The target was a bacterial ABM domain-containing protein.

Target sequence: MADGSFRLIIRQGINVGKIYDFRKLAEEFTSCTQAEEPGTLGYEWFVNEDGSECYLNEYYRDSEAFLTHFASIGPKIGQMLTISPLLEAIVLGDPSAEVKRALSMLEPKYYMPVVGFCR

Starting minibinder sequence: MSRRENLLELLLRLARAYPAVREELEARAAGEPVDEEELRAMARSKVPPHARGAVELVFAQAKALQ

Predicted starting complex, target first:
Amino acid sequence: MADGSFRLIIRQGINVGKIYDFRKLAEEFTSCTQAEEPGTLGYEWFVNEDGSECYLNEYYRDSEAFLTHFASIGPKIGQMLTISPLLEAIVLGDPSAEVKRALSMLEPKYYMPVVGFCR
Amino acid sequence: MSRRENLLELLLRLARAYPAVREELEARAAGEPVDEEELRAMARSKVPPHARGAVELVFAQAKALQ
């Protein structure tokens, strides 16, 4: 595993009738992240069959990459949460204490690395 | 649960991570209730700049839960 890398996996609900608005916002967040954040190695949205929930899989080179992303999305996140509230957060890896502090309101479940590779 | 109760719960989670937020909340607990905008501005001022997104998440999520 690359030193300091981790994933943040977020589950959100999608309000009834808001799947189109959700997809537009997810595309906007993704486009900006891809254009501006070389340290964000992955940023992938998945919806369930009836469009009632999503998973967002975020993959960061290191803790500073996350903090950069977090500073960027902070002003924008209200639009998304209005139609797609947070339900659960999972952290795969061992990010810095400052990342853990910034994520504290989500009360993430933390899982430490054991073994694996990512190409 | 009301939006204000959800807001307080989420804000207290943030306060556990940022002592300056906790201290200000404790100081204000003895006074008149403050409005939501004033609490948001206080919380933003008491965290590092890179953590201001966490304040935005608290207030947006509290609204979204109700």
């Amino acid at each position: 595993m690359a030193d300091g890398s981790f994933r943040l996996i977020i589950r959100q609900g999608i309000n009834v009738g808001k799947i189109y608005d959700f997809r537009k916002l997810a595309e906007e967040f993704t486009s900006c992240t891809q254009a501006e954040e070389p340290g964000t190695l992955g940023y992938e949205w998945f919806v369930n069959e009836d469009g009632s929930e999503c998973y967002l899989n975020e993959y960061y080179r290191d803790s500073e990459a996350f903090l950069t992303h977090f500073a960027s999305i902070g002003p924008k996140i209200g639009q998304m949460l209005t139609i797609s509230p947070l339900l659960e957060a999972i952290v795969l890896g061992d990010p810095s204490a400052e990342v853990k502090r910034a994520l504290s309101m989500l009360e993430p479940k933390y899982y430490m690395p054991v073994v694996g590779f990512c190409r | 649960m009301s939006r204000r109760e959800n807001l307080l719960e989420l804000l207290l989670r943030l306060a556990r991570a940022y002592p300056a937020v906790r201290e200000e909340l404790e100081a204000r607990a003895a006074g008149e209730p403050v409005d939501e905008e004033e609490l948001r501005a206080m919380a933003r001022s008491k965290v590092p700049p890179h953590a201001r997104g966490a304040v935005e998440l608290v207030f947006a999520q509290a609204k979204a839960l109700q």

All structures and outcomes below were predicted by computer and judged at the binding interface, with nothing measured in the lab.

## Mutant 1: A17E

For A17E, we expected weaker binding than the baseline's, at this point the starting design. A17, in the binder's first helix, rested against the target's R101. Glutamate kept that contact and reached the target's S104, while the binder's L10 settled against the target's M105. No salt bridge to R101 appeared, so the new charge may have been partly buried without compensation.

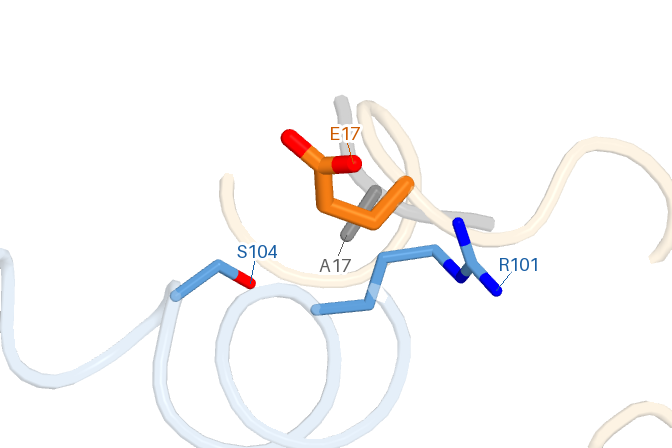
A17E beside the target's R101 and S104, with the old side chain gray, the new one orange and target residues blue. Here and below, any dashes link polar atoms that lie close in one sampled model; the discussion ignores those that don't recur across predictions.

## Mutant 2: Q61K

With Q61K, predicted binding deteriorated sharply. Q61, in the binder's fourth helix, lay against the target's L86 and hydrogen-bonded to its backbone. Lysine lost both interactions and met the target's M105 instead, and the binder's L57 gained the target's L106. These nonpolar contacts apparently could not replace a well-placed amide.

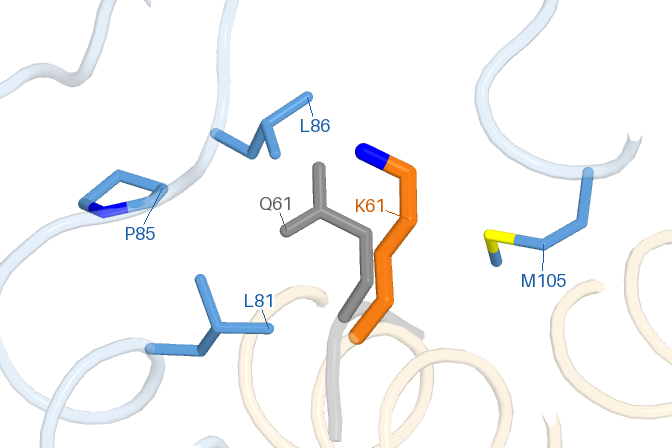
Q61K with the target's L81, P85, L86 and M105.

## Mutant 3: R16K

R16K seemed inconsequential for binding in the model. R16, in the binder's first helix, formed a salt bridge with the target's E107, whereas lysine found no lasting partner. The bridge was probably dispensable, perhaps because the binder's R13 also paired with E107.

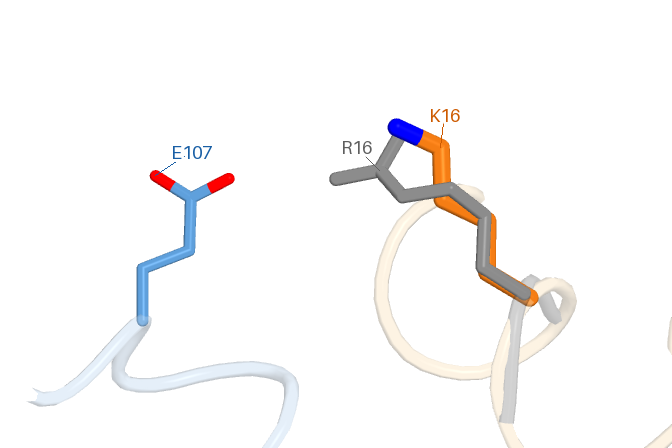
R16K with the target's E107.

## Mutant 4: R4K

In a word, the prediction for R4K was neutral. Neither residue engaged the target from this spot early in the binder's first helix, and the edit preserved the positive charge.

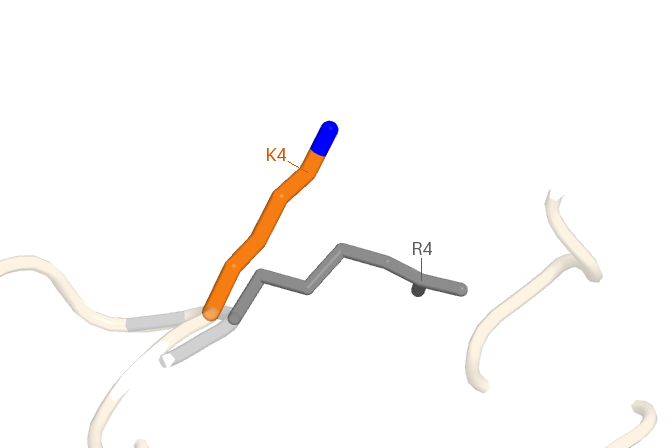
R4K, with no target residue close enough to draw.

## Mutant 5: P33S

We expected P33S to bind more weakly than the baseline. This binder loop position lay away from the target with either residue, so contacts did not explain the loss. Proline restricts the backbone and may have helped hold the binder's shape.

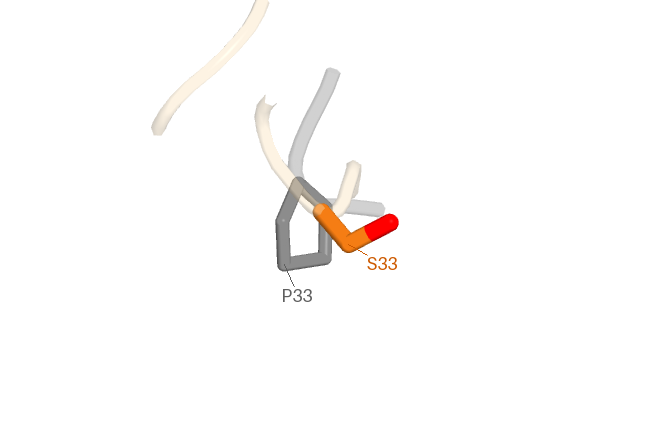
P33S, with no target residue in range.

## Mutant 6: L10M

Predicted binding declined with L10M. L10, in the binder's first helix, only grazed the target's M105. Methionine made fuller contact, and the binder's A54 also reached M105 while its L57 reached the target's L86 and L106. More contacts did not mean a better design, possibly because the flexible methionine supported the binder's helices less well.

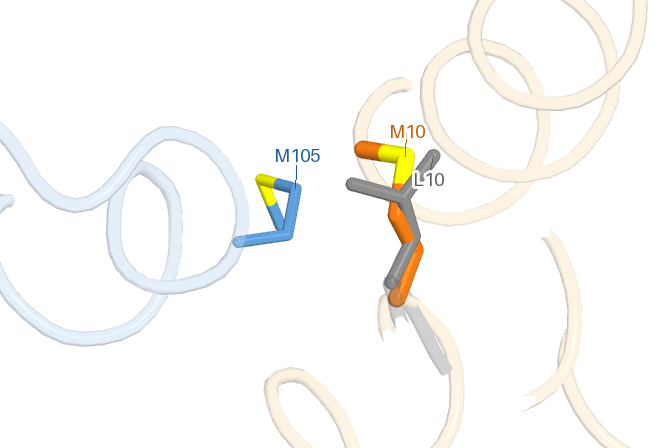
L10M with the target's M105.

## Mutant 7: A54S

In the model, A54S appeared favorable to binding, and it became part of the baseline. A54, in the binder's fourth helix, sat against the target's F70. Serine kept that contact and added a hydrogen bond to the backbone of the target's A102, while the binder's L57 gained the target's L86 and L106. The hydroxyl probably helped by satisfying a backbone group while taking up little extra room.

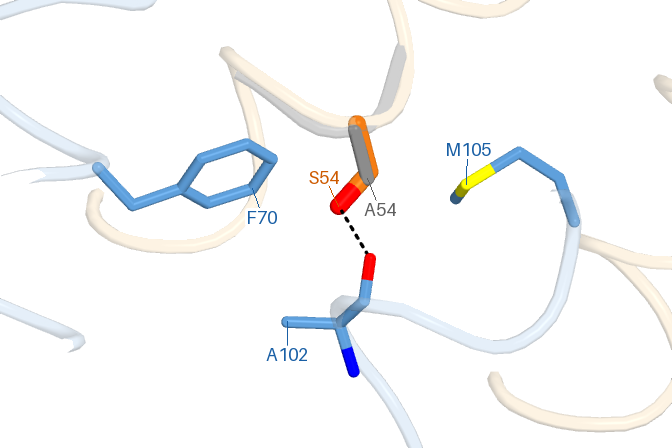
A54S with the target's F70, A102 and M105.

## Mutant 8: L14T

The computed verdict on L14T was much worse. Leucine and threonine alike only brushed the target's S104 and M105 from the binder's first helix. Elsewhere, the binder's L57 lost the target's L86, although its L10 met the target's M105 and its R13 made a backbone hydrogen bond to the target's S104. These shifts hardly explained so large a loss. Threonine, smaller, more polar and less suited to helices, may have weakened the core behind the binding face.

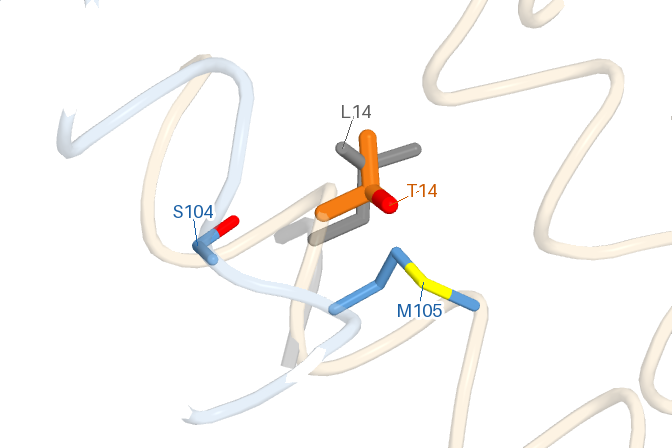
L14T with the target's S104 and M105.

## Mutant 9: L57I

For L57I, we expected stronger binding than the baseline's, and the edit was carried forward alongside A54S. From the binder's fourth helix, L57 touched a hydrophobic patch made of the target's F70, I77, L86, M105 and L106. Isoleucine kept F70, I77 and M105 but traded L86 and L106 for L81, and the binder's S54 now met M105. Since the two side chains are the same size, branching closer to the backbone probably gave a better fit.

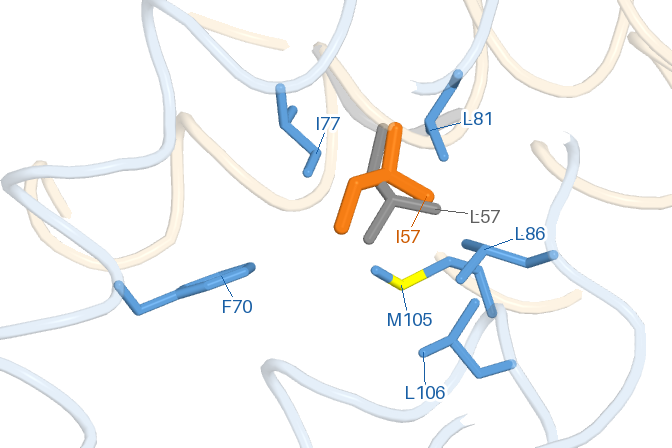
L57I among the target's F70, I77, L81, L86, M105 and L106.

## Mutant 10: Q61K

On the updated baseline, Q61K made predicted binding deteriorate steeply. The binder again lost its contact and backbone hydrogen bond with the target's L86, and this time lysine found no stable alternative. A similar loss in both backgrounds suggested that glutamine's amide anchored this end of the fourth helix.

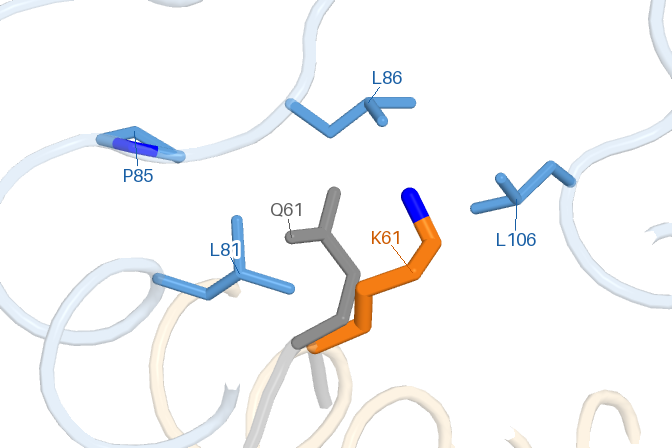
Q61K with the target's L81, P85, L86 and L106.

## Mutant 11: K63R

K63R seemed to make no difference to modelled binding. Although it lay in the binder's fourth helix, which supplied much of the interface, neither positively charged side chain held on to the target.

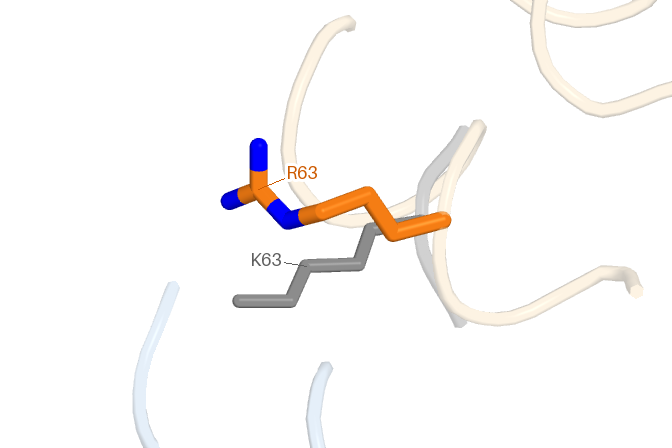
K63R, with no target residue near enough to show.

## Mutant 12: V58A

Summed up briefly, V58A was predicted to be far worse. V58, in the binder's fourth helix, pressed against the target's M105, which alanine scarcely reached. The binder's S54 also lost the target's F70 and M105, and its Q61 lost the hydrogen bond to the target's L86. New contacts from the binder's L10 and L14 to M105, and from its I57 to the target's L106, did not compensate. Valine's bulk probably kept the helix properly seated.

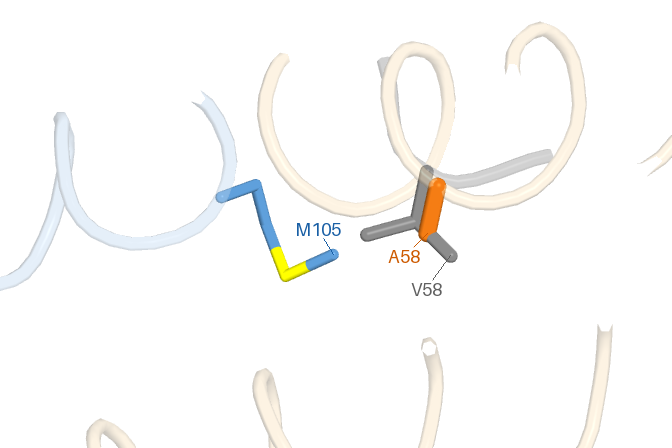
V58A with the target's M105.

## Mutant 13: R44Y

We expected R44Y to bind on par with the baseline. Exchanging a positive charge for an aromatic ring was a large chemical change, but neither residue had a persistent target contact from the binder's third helix.

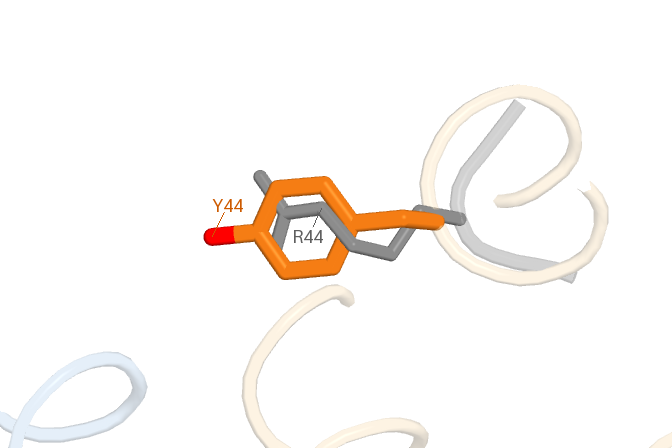
R44Y, with no target residue within drawing distance.

## Mutant 14: A60R

With A60R, modelled binding worsened. A60, in the binder's fourth helix, fitted against the target's G78 and L81. Arginine touched the same residues, and the binder's I57 gained the target's L86, but no hydrogen bond or salt bridge appeared. A long, charged side chain probably suited this close, nonpolar surface less well than a methyl group.

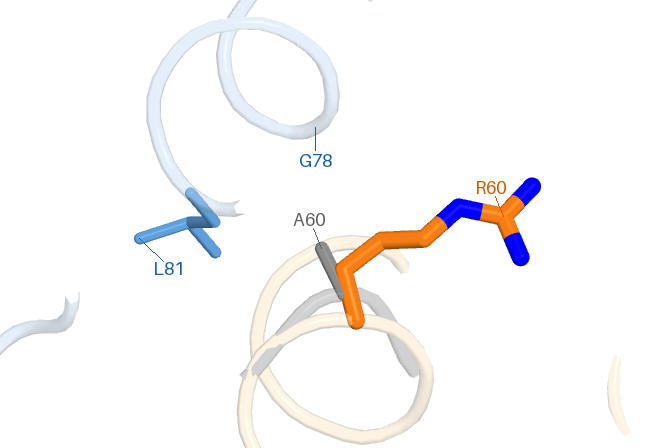
A60R with the target's G78 and L81.

## Mutant 15: L65I

The predictions suggested that L65I was immaterial to binding. It lay at the end of the binder's fourth helix, near the target loop holding P85 and L86, but neither isomer made consistent contact.

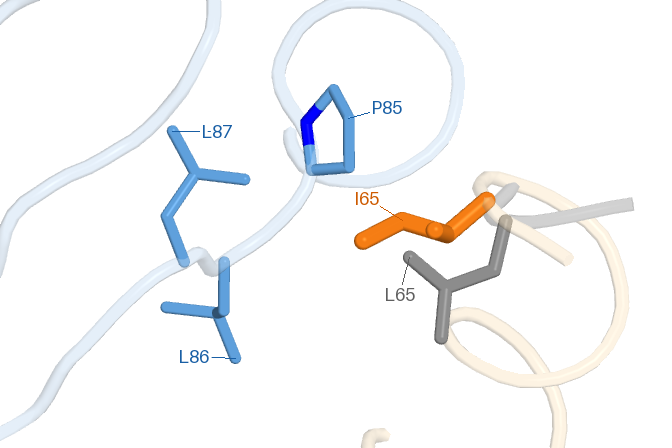
L65I with the target's P85, L86 and L87.

## Mutant 16: V34M

In a word, V34M was predicted to be better, and it joined A54S and L57I in the baseline. Neither valine nor methionine engaged the target from this binder loop, so contacts did not account for the gain. An indirect effect on the binder's own fold was one possibility.

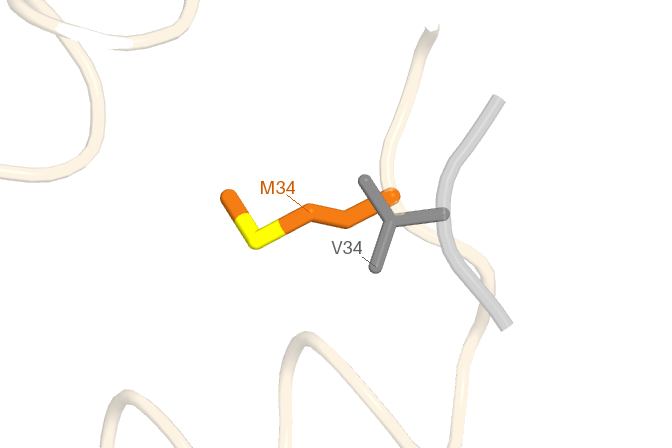
V34M, with no target residue close enough to appear.

## Mutant 17: A17E

For A17E in this background, we expected much weaker binding than the baseline's. As before, glutamate touched the target's R101 and S104 without forming a salt bridge, where alanine had touched only R101. An opposite charge nearby was apparently not enough, and the site seemed to prefer a small, neutral residue.

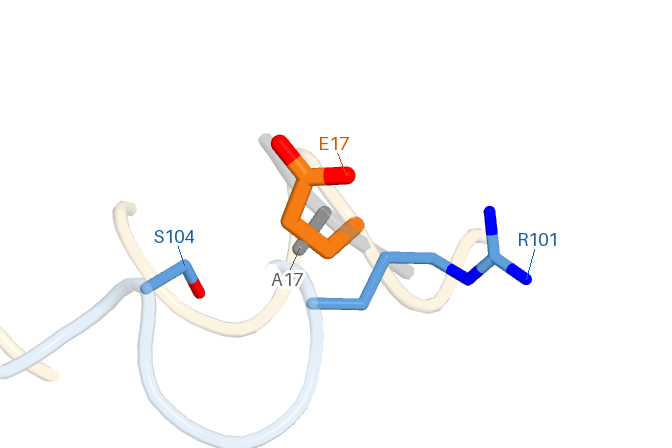
A17E in the updated baseline, with the target's R101 and S104.

## Mutant 18: Y18D

With Y18D, predicted binding fell off heavily. Y18, in the loop after the binder's first helix, lay against the target's R101 and hydrogen-bonded to the target's E98 and the backbone of A102. The mutant could not be placed reliably on the target, leaving its contacts unknown. Aspartate lacks tyrosine's ring, reach and donor hydroxyl, and its charge may have repelled E98.

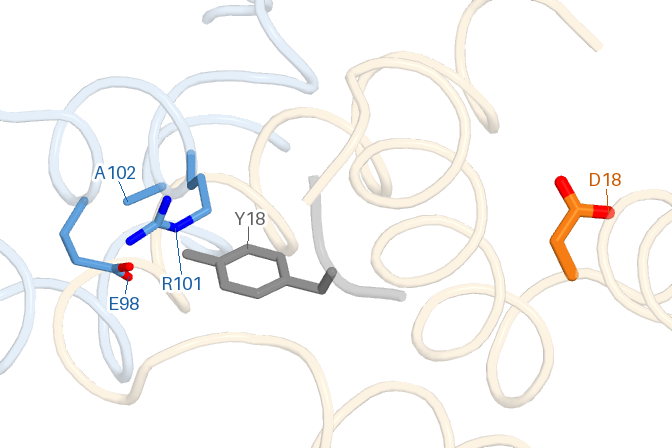
Y18D laid onto the earlier design's pose, with the target's E98, R101 and A102.

## What the target wants

The best design carried V34M+A54S+L57I. It was predicted to bind far better than the starting design, with a confidently modelled interface.

Final sequence: MSRRENLLELLLRLARAYPAVREELEARAAGEPMDEEELRAMARSKVPPHARGSVEIVFAQAKALQ

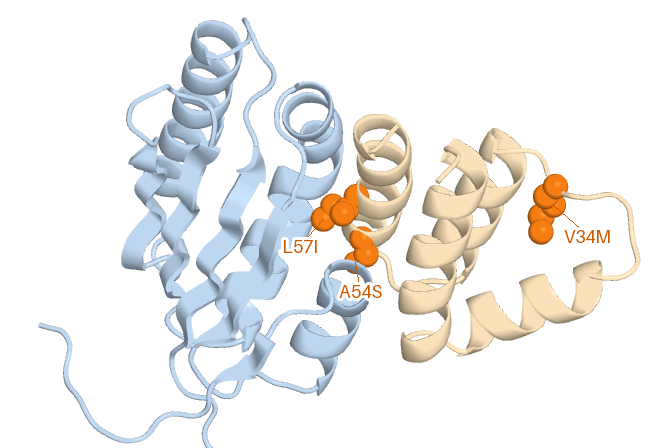
The whole final complex, with the target pale blue, the binder pale orange and the side chains changed from the start as orange spheres.

The predictions favor a closely fitted fourth helix over the target's hydrophobic patch of F70, I77, L81 and M105. On the binder, that means isoleucine at 57, valine's bulk at 58 against M105, and a small alanine at 60 against L81.

They also favor neutral polar groups that reach the target's backbone: the binder's S54 and Y18 bonding to A102, and its Q61 to L86. Y18 also lies against the target's R101 and bonds to E98. The binder's H50, which contacts the target's L67 and E98, and its R13, which engages the target's M105 and E107, complete the interface, though neither was varied.

The predictions argue against the charged replacements tried at binder positions 17, 18, 60 and 61, against shrinking L14 or V58, and against adding contacts for their own sake, as with L10M. The edits at 4, 16, 44, 63 and 65 were tolerated, but distance from the target did not guarantee indifference: the binder's loop did better with proline at 33 and methionine at 34.